The target is 50S ribosomal protein L29 from Eubacteriales.

Target sequence: MADYHSLSKSELQEKLKEQQDLLEEVTEERMIILGQENLHLSSKLVTKYQDELNEIKENISKIEKLLEIIE

Starting antibody Fv, numbered sequentially along each chain: VH: EVQLVESGGGLVQPGGSLRLSCSASGFTIGKHRIHWVRQVPGKGLVWISFTSRIGFVAAYADSVRGRFIISRDNAKNTLYLEMNNLRGEDTAVYYCARKHYKLGDWGQGTLVTVSS VL: DIQLTQSPDSLAVSLGERATINCKSSQSLHNGLTNNNNLNWYQQRPGQPPRLLIHWADYLASGVPDRFSGSGFGTDFTLTITSLQAEDVAIYYCQQRLFIPITFGQGTKLEIK

All structures and binding effects here are computed, not measured.

What follows from heavy-chain R53G and A59F? R53 contacts the target's L22, E29 and E52, while A59 only grazes I32 and Q36.

The pair is predicted to diminish binding, so the starting design remains the running best. F59 packs against target E29 and I32, but G53 holds no lasting contact. The added packing may not repay the lost salt bridge to E52.

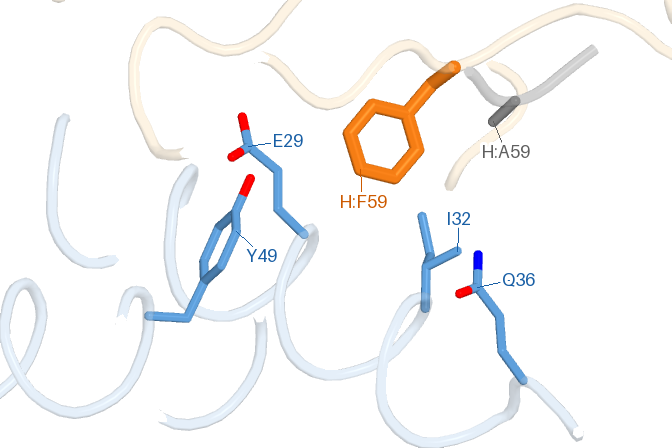
Heavy-chain A59F is shown near target E29, I32, Q36 and Y49, with the old side chain gray, the new one orange and the target blue. Dashes in these pictures mark polar contacts in a single prediction; some don't hold up in repeat predictions, and the text doesn't count them.

How do heavy-chain R33K and S52T fare? R33 forms salt bridges with target E25, E28 and E29, and S52 rests against E29 and I33.

This design is expected to enhance affinity and becomes the running best, carrying both replacements forward. K33 still pairs with target E25 and E28, T52 packs against E29, and heavy-chain R53 takes up a salt bridge to E29. The positive charges may be better distributed over these glutamates, though neither replacement is tested alone.

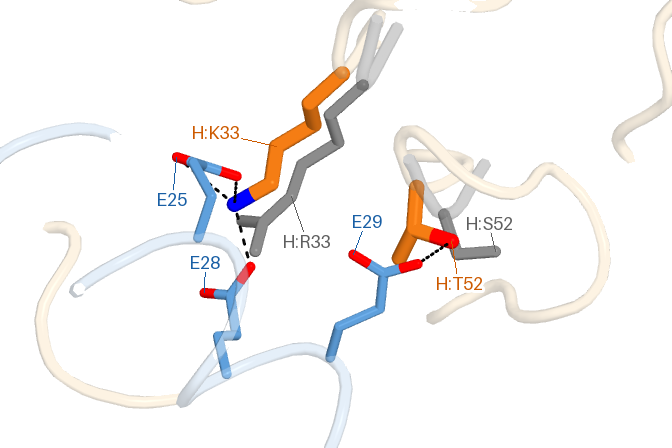
Heavy-chain R33K and S52T appear with target E25, E28 and E29.

What about heavy-chain V57I with Y101Q? V57 lies against target I32 and I33, while Y101 hydrogen-bonds to E14 and packs along E14, K17, E18 and D21.

These replacements are predicted to destabilize the complex greatly relative to the running best. I57 touches target I33 and L39, but Q101 keeps only E18. Glutamine probably cannot cover the helix as the broad tyrosine ring does.

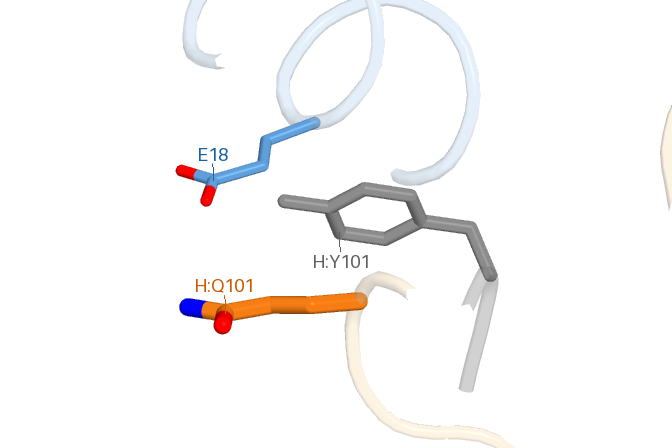
Heavy-chain Y101Q is drawn beside target E18.

What happens with heavy-chain R53N and A58K? In the running best, R53 pairs with target E29 and E52, and A58 just brushes I32.

Affinity is expected to fall. The binder shifts position, and neither new residue settles against the target. Short, neutral asparagine cannot reproduce the salt bridges, and a lysine at position 58 apparently offers no substitute.

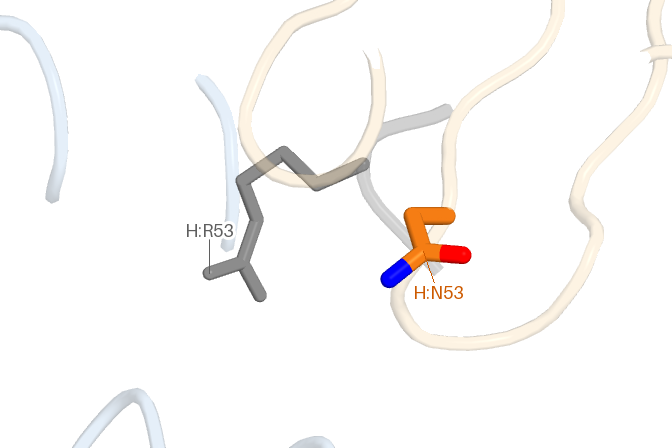
Heavy-chain R53N is shown with no target residue close enough to draw.

Where do heavy-chain Y101R and light-chain Y59W lead? Y101 spans target E14, K17, E18 and D21, while Y59 hydrogen-bonds to E14 and leans on K17.

Together they are predicted to diminish binding. R101 forms a salt bridge with target E18 and W59 stays against K17, but neither hydrogen-bonds to E14. Matching the target's charge seems a poor trade for the tyrosines' hydroxyl groups and wider coverage.

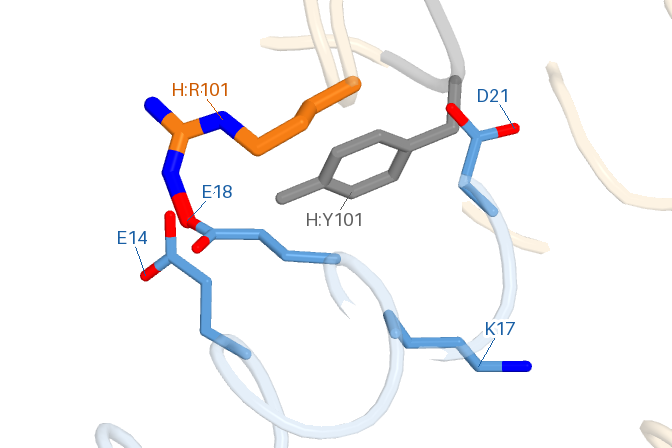
Heavy-chain Y101R sits among target E14, K17, E18 and D21.

And if heavy-chain R53N comes with A58I? These replace the arginine that pairs with target E29 and E52 and the alanine at the edge of I32.

A less stable complex than the running best is predicted. N53 only skims target L22 and E29, and I58 finds no regular partner. The similar outcome with lysine or isoleucine at position 58 points toward the missing arginine as the shared cause.

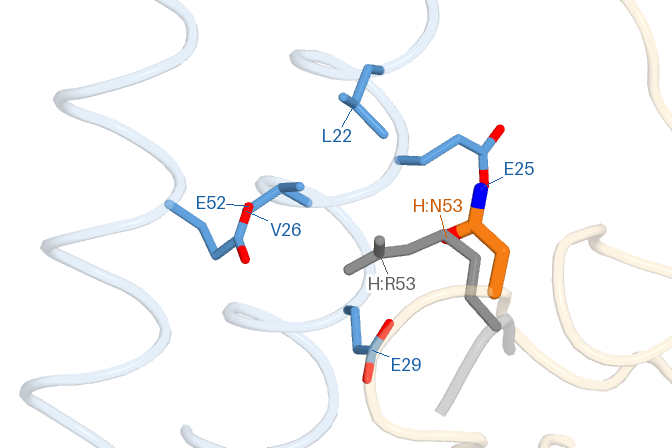
Heavy-chain R53N is shown with target L22, E25, V26, E29 and E52.

What do heavy-chain F56L and Y101V do? F56 has no persistent target contact, whereas Y101 lies along E14, K17, E18 and D21.

They are expected to reduce affinity. L56 hardly reaches target L45, and V101 still packs against K17, E18 and D21 but loses E14. Valine preserves some nonpolar contact, yet its shorter reach and lack of a hydroxyl probably matter.

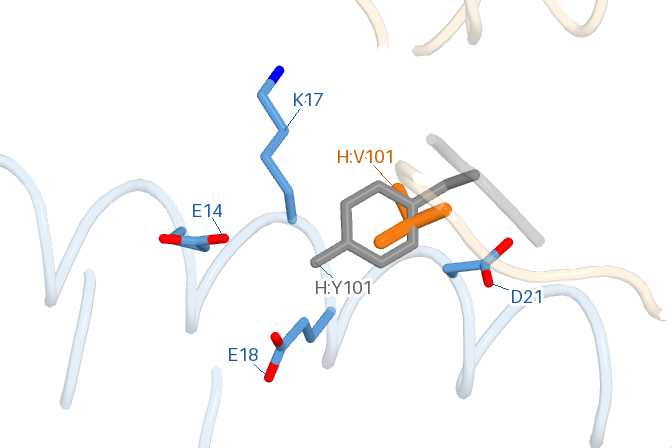
Heavy-chain Y101V appears with target E14, K17, E18 and D21.

How does heavy-chain R53G combine with light-chain I100E? R53 makes salt bridges to target E29 and E52, and I100 packs against E28 and I32.

This combination is predicted to diminish binding sharply. No reliable bound arrangement emerges, so new contacts cannot be described. Removing a positive charge while adding a negative one near target E28 plausibly works against this acidic surface.

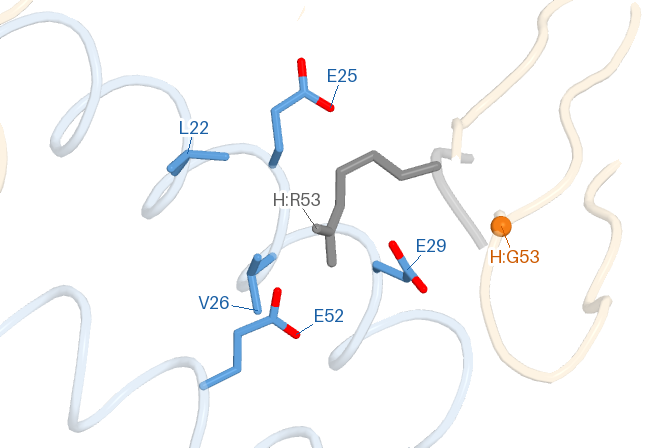
Heavy-chain R53G is drawn near target L22, E25, V26, E29 and E52.

What comes of heavy-chain K33Q and light-chain D58S? K33 pairs with target E25 and E28, while D58 has no regular contact.

The design is predicted to destabilize the complex. Q33 hydrogen-bonds to target E29, heavy-chain R53 loses its salt bridge there, and S58 remains unengaged. Since both arginine and lysine form salt bridges from position 33, the loss of charge is a likely explanation.

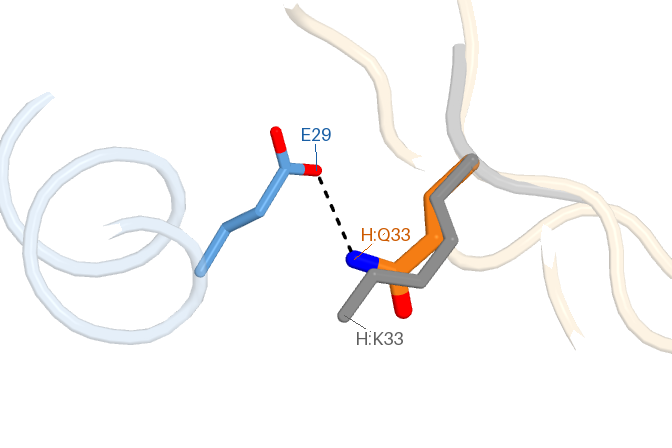
Heavy-chain K33Q is shown beside target E29.

What if heavy-chain R53S accompanies Y101G? R53 reaches target E29 and E52, and Y101 covers the stretch from E14 to D21.

A large drop in affinity is expected. The binder cannot be placed on the target with any certainty. Such small residues probably give up both the charge pairing and the aromatic packing, at separate parts of the interface.

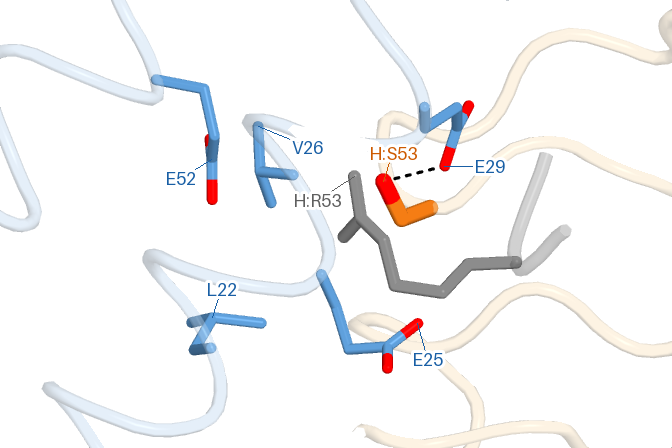
Heavy-chain R53S appears with target L22, E25, V26, E29 and E52.

How does the complex respond to heavy-chain R53W and light-chain N31I? R53 pairs with target E29 and E52, while N31 makes only glancing contact with E24.

Binding is predicted to diminish. The binder sits differently, with W53 against target E52 and I31 against E28 and M31, and heavy-chain K33 trades E28 for E29. Bulk alone does not seem to replace the positive charge at position 53.

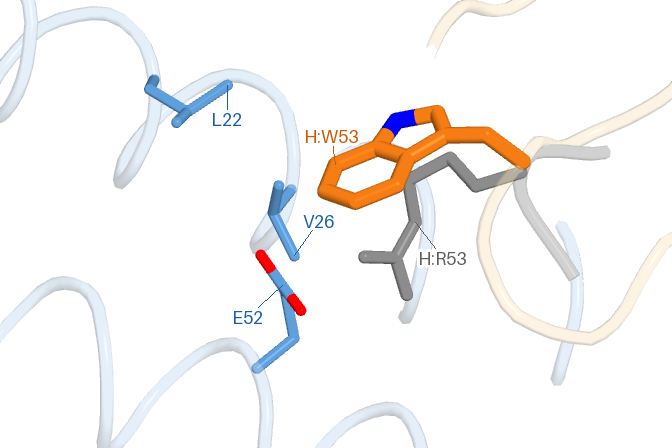
Heavy-chain R53W is drawn with target L22, V26 and E52.

What is the effect of heavy-chain I34M and G55R? Neither I34 nor G55 keeps up a contact with the target.

The pair is predicted to boost binding, and this design becomes the running best with both replacements retained. R55 packs against target L45 and Y49, forms a salt bridge with E52 and makes a backbone hydrogen bond to E29. Heavy-chain R53 switches from E29 and E52 to D21 and E25. Arginine's long stem and charged tip seem well suited to this mixed patch, although M34, still without a steady contact, could contribute indirectly.

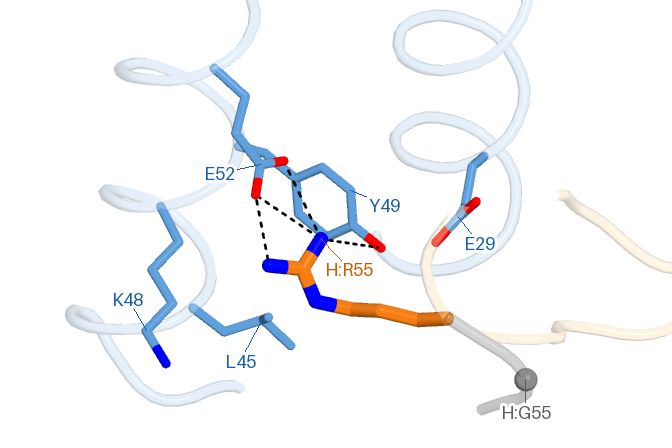
Heavy-chain G55R is shown with target E29, L45, K48, Y49 and E52.

What about heavy-chain Y101N with light-chain W56H? Y101 covers target E14, K17, E18 and D21, while W56 packs along K17, Q20, D21 and E24 and hydrogen-bonds to E24.

Compared with the new running best, this is expected to reduce affinity greatly. N101 touches target K17 and hydrogen-bonds to D21, but H56 only grazes K17 and E24. Shrinking both aromatic side chains probably leaves too little surface against this helix.

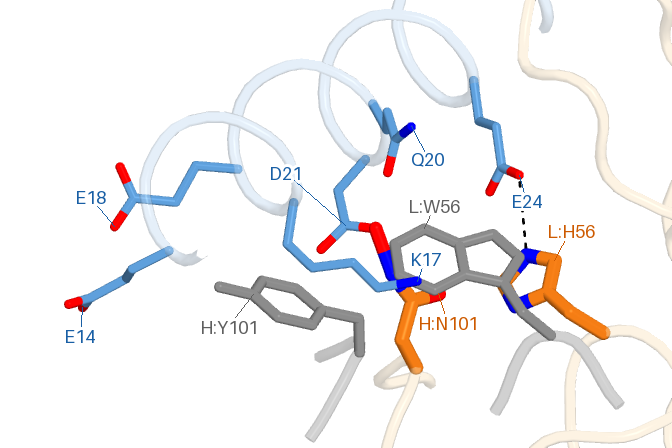
Heavy-chain Y101N and light-chain W56H appear with target E14, K17, E18, Q20, D21 and E24.

How do heavy-chain R55K and Y101V fare together? R55 engages target E29, L45, Y49 and E52, and Y101 lies along E14 through D21.

They are predicted to destabilize the complex severely, and no dependable docking results. Lysine keeps the charge but lacks arginine's flat, hydrogen-bonding head, which may matter here. Y101V also appears in an earlier design with weaker predicted binding, so the loss cannot be assigned to lysine alone.

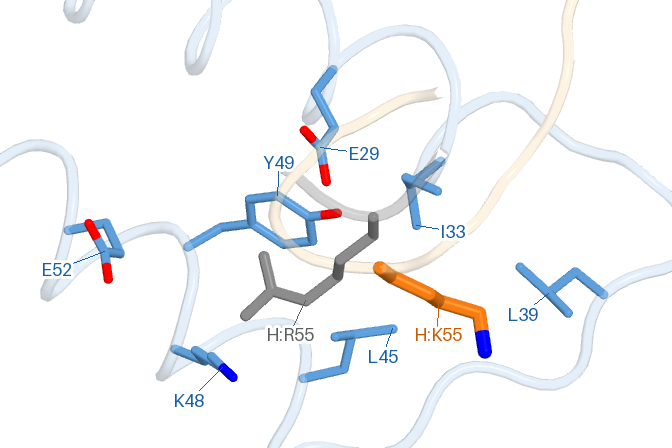
Heavy-chain R55K is drawn with target E29, I33, L39, L45, K48, Y49 and E52.

What do light-chain G32D and T34I bring? G32 has no sustained contact, while T34 packs against target L23 and E24 and hydrogen-bonds to E24.

Predicted affinity is essentially unchanged, and the running best stays as it is. D32 remains unengaged, and I34 packs against target Q20, L23 and E24. Light-chain N38 now hydrogen-bonds to E24, which, with the extra packing, may offset the lost threonine hydroxyl.

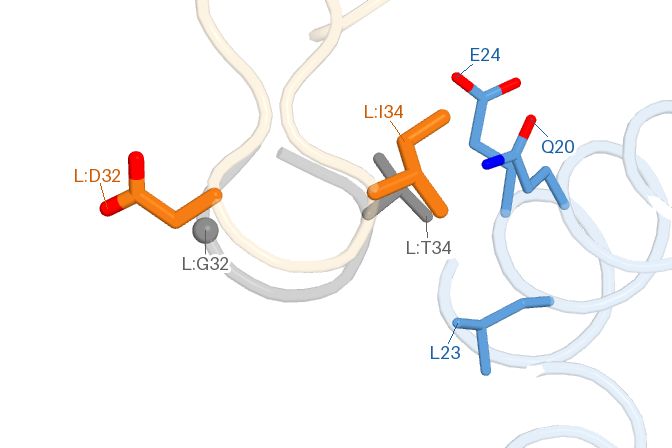
Light-chain T34I and G32D are shown with target Q20, L23 and E24.

Which design comes out best overall? It carries heavy-chain R33K, I34M, S52T and G55R and is expected to bind more tightly than the start, though its modelled interface is only moderately certain.

Its sequence is: VH: EVQLVESGGGLVQPGGSLRLSCSASGFTIGKHKMHWVRQVPGKGLVWISFTTRIRFVAAYADSVRGRFIISRDNAKNTLYLEMNNLRGEDTAVYYCARKHYKLGDWGQGTLVTVSS VL: DIQLTQSPDSLAVSLGERATINCKSSQSLHNGLTNNNNLNWYQQRPGQPPRLLIHWADYLASGVPDRFSGSGFGTDFTLTITSLQAEDVAIYYCQQRLFIPITFGQGTKLEIK

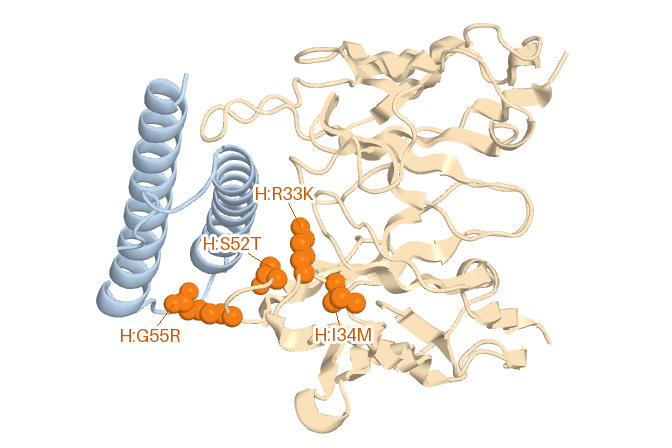
The whole final complex shows the target in pale blue, the binder in pale orange and the changed side chains as orange spheres.

What does this target want from a binder? The predictions favor positive side chains facing its acidic helices: heavy-chain K33 at target E28, R53 and K99 at D21 and E25, R55 at E52 and K102 at E14, plus light-chain R97 at E24. They also favor broad aromatics, heavy-chain Y101 and light-chain W56, along the target's E14 to E24 stretch. Heavy-chain T52 supplies a small hydrogen-bonding group at E29, while heavy-chain F50 and V57 and light-chain I100 give nonpolar cover to I32.

Because replacements come in pairs, individual effects remain inferences. Still, the predictions argue against removing the charge at heavy-chain 33 or 53, replacing heavy-chain Y101, shrinking light-chain W56, or placing an acidic residue at light-chain 100.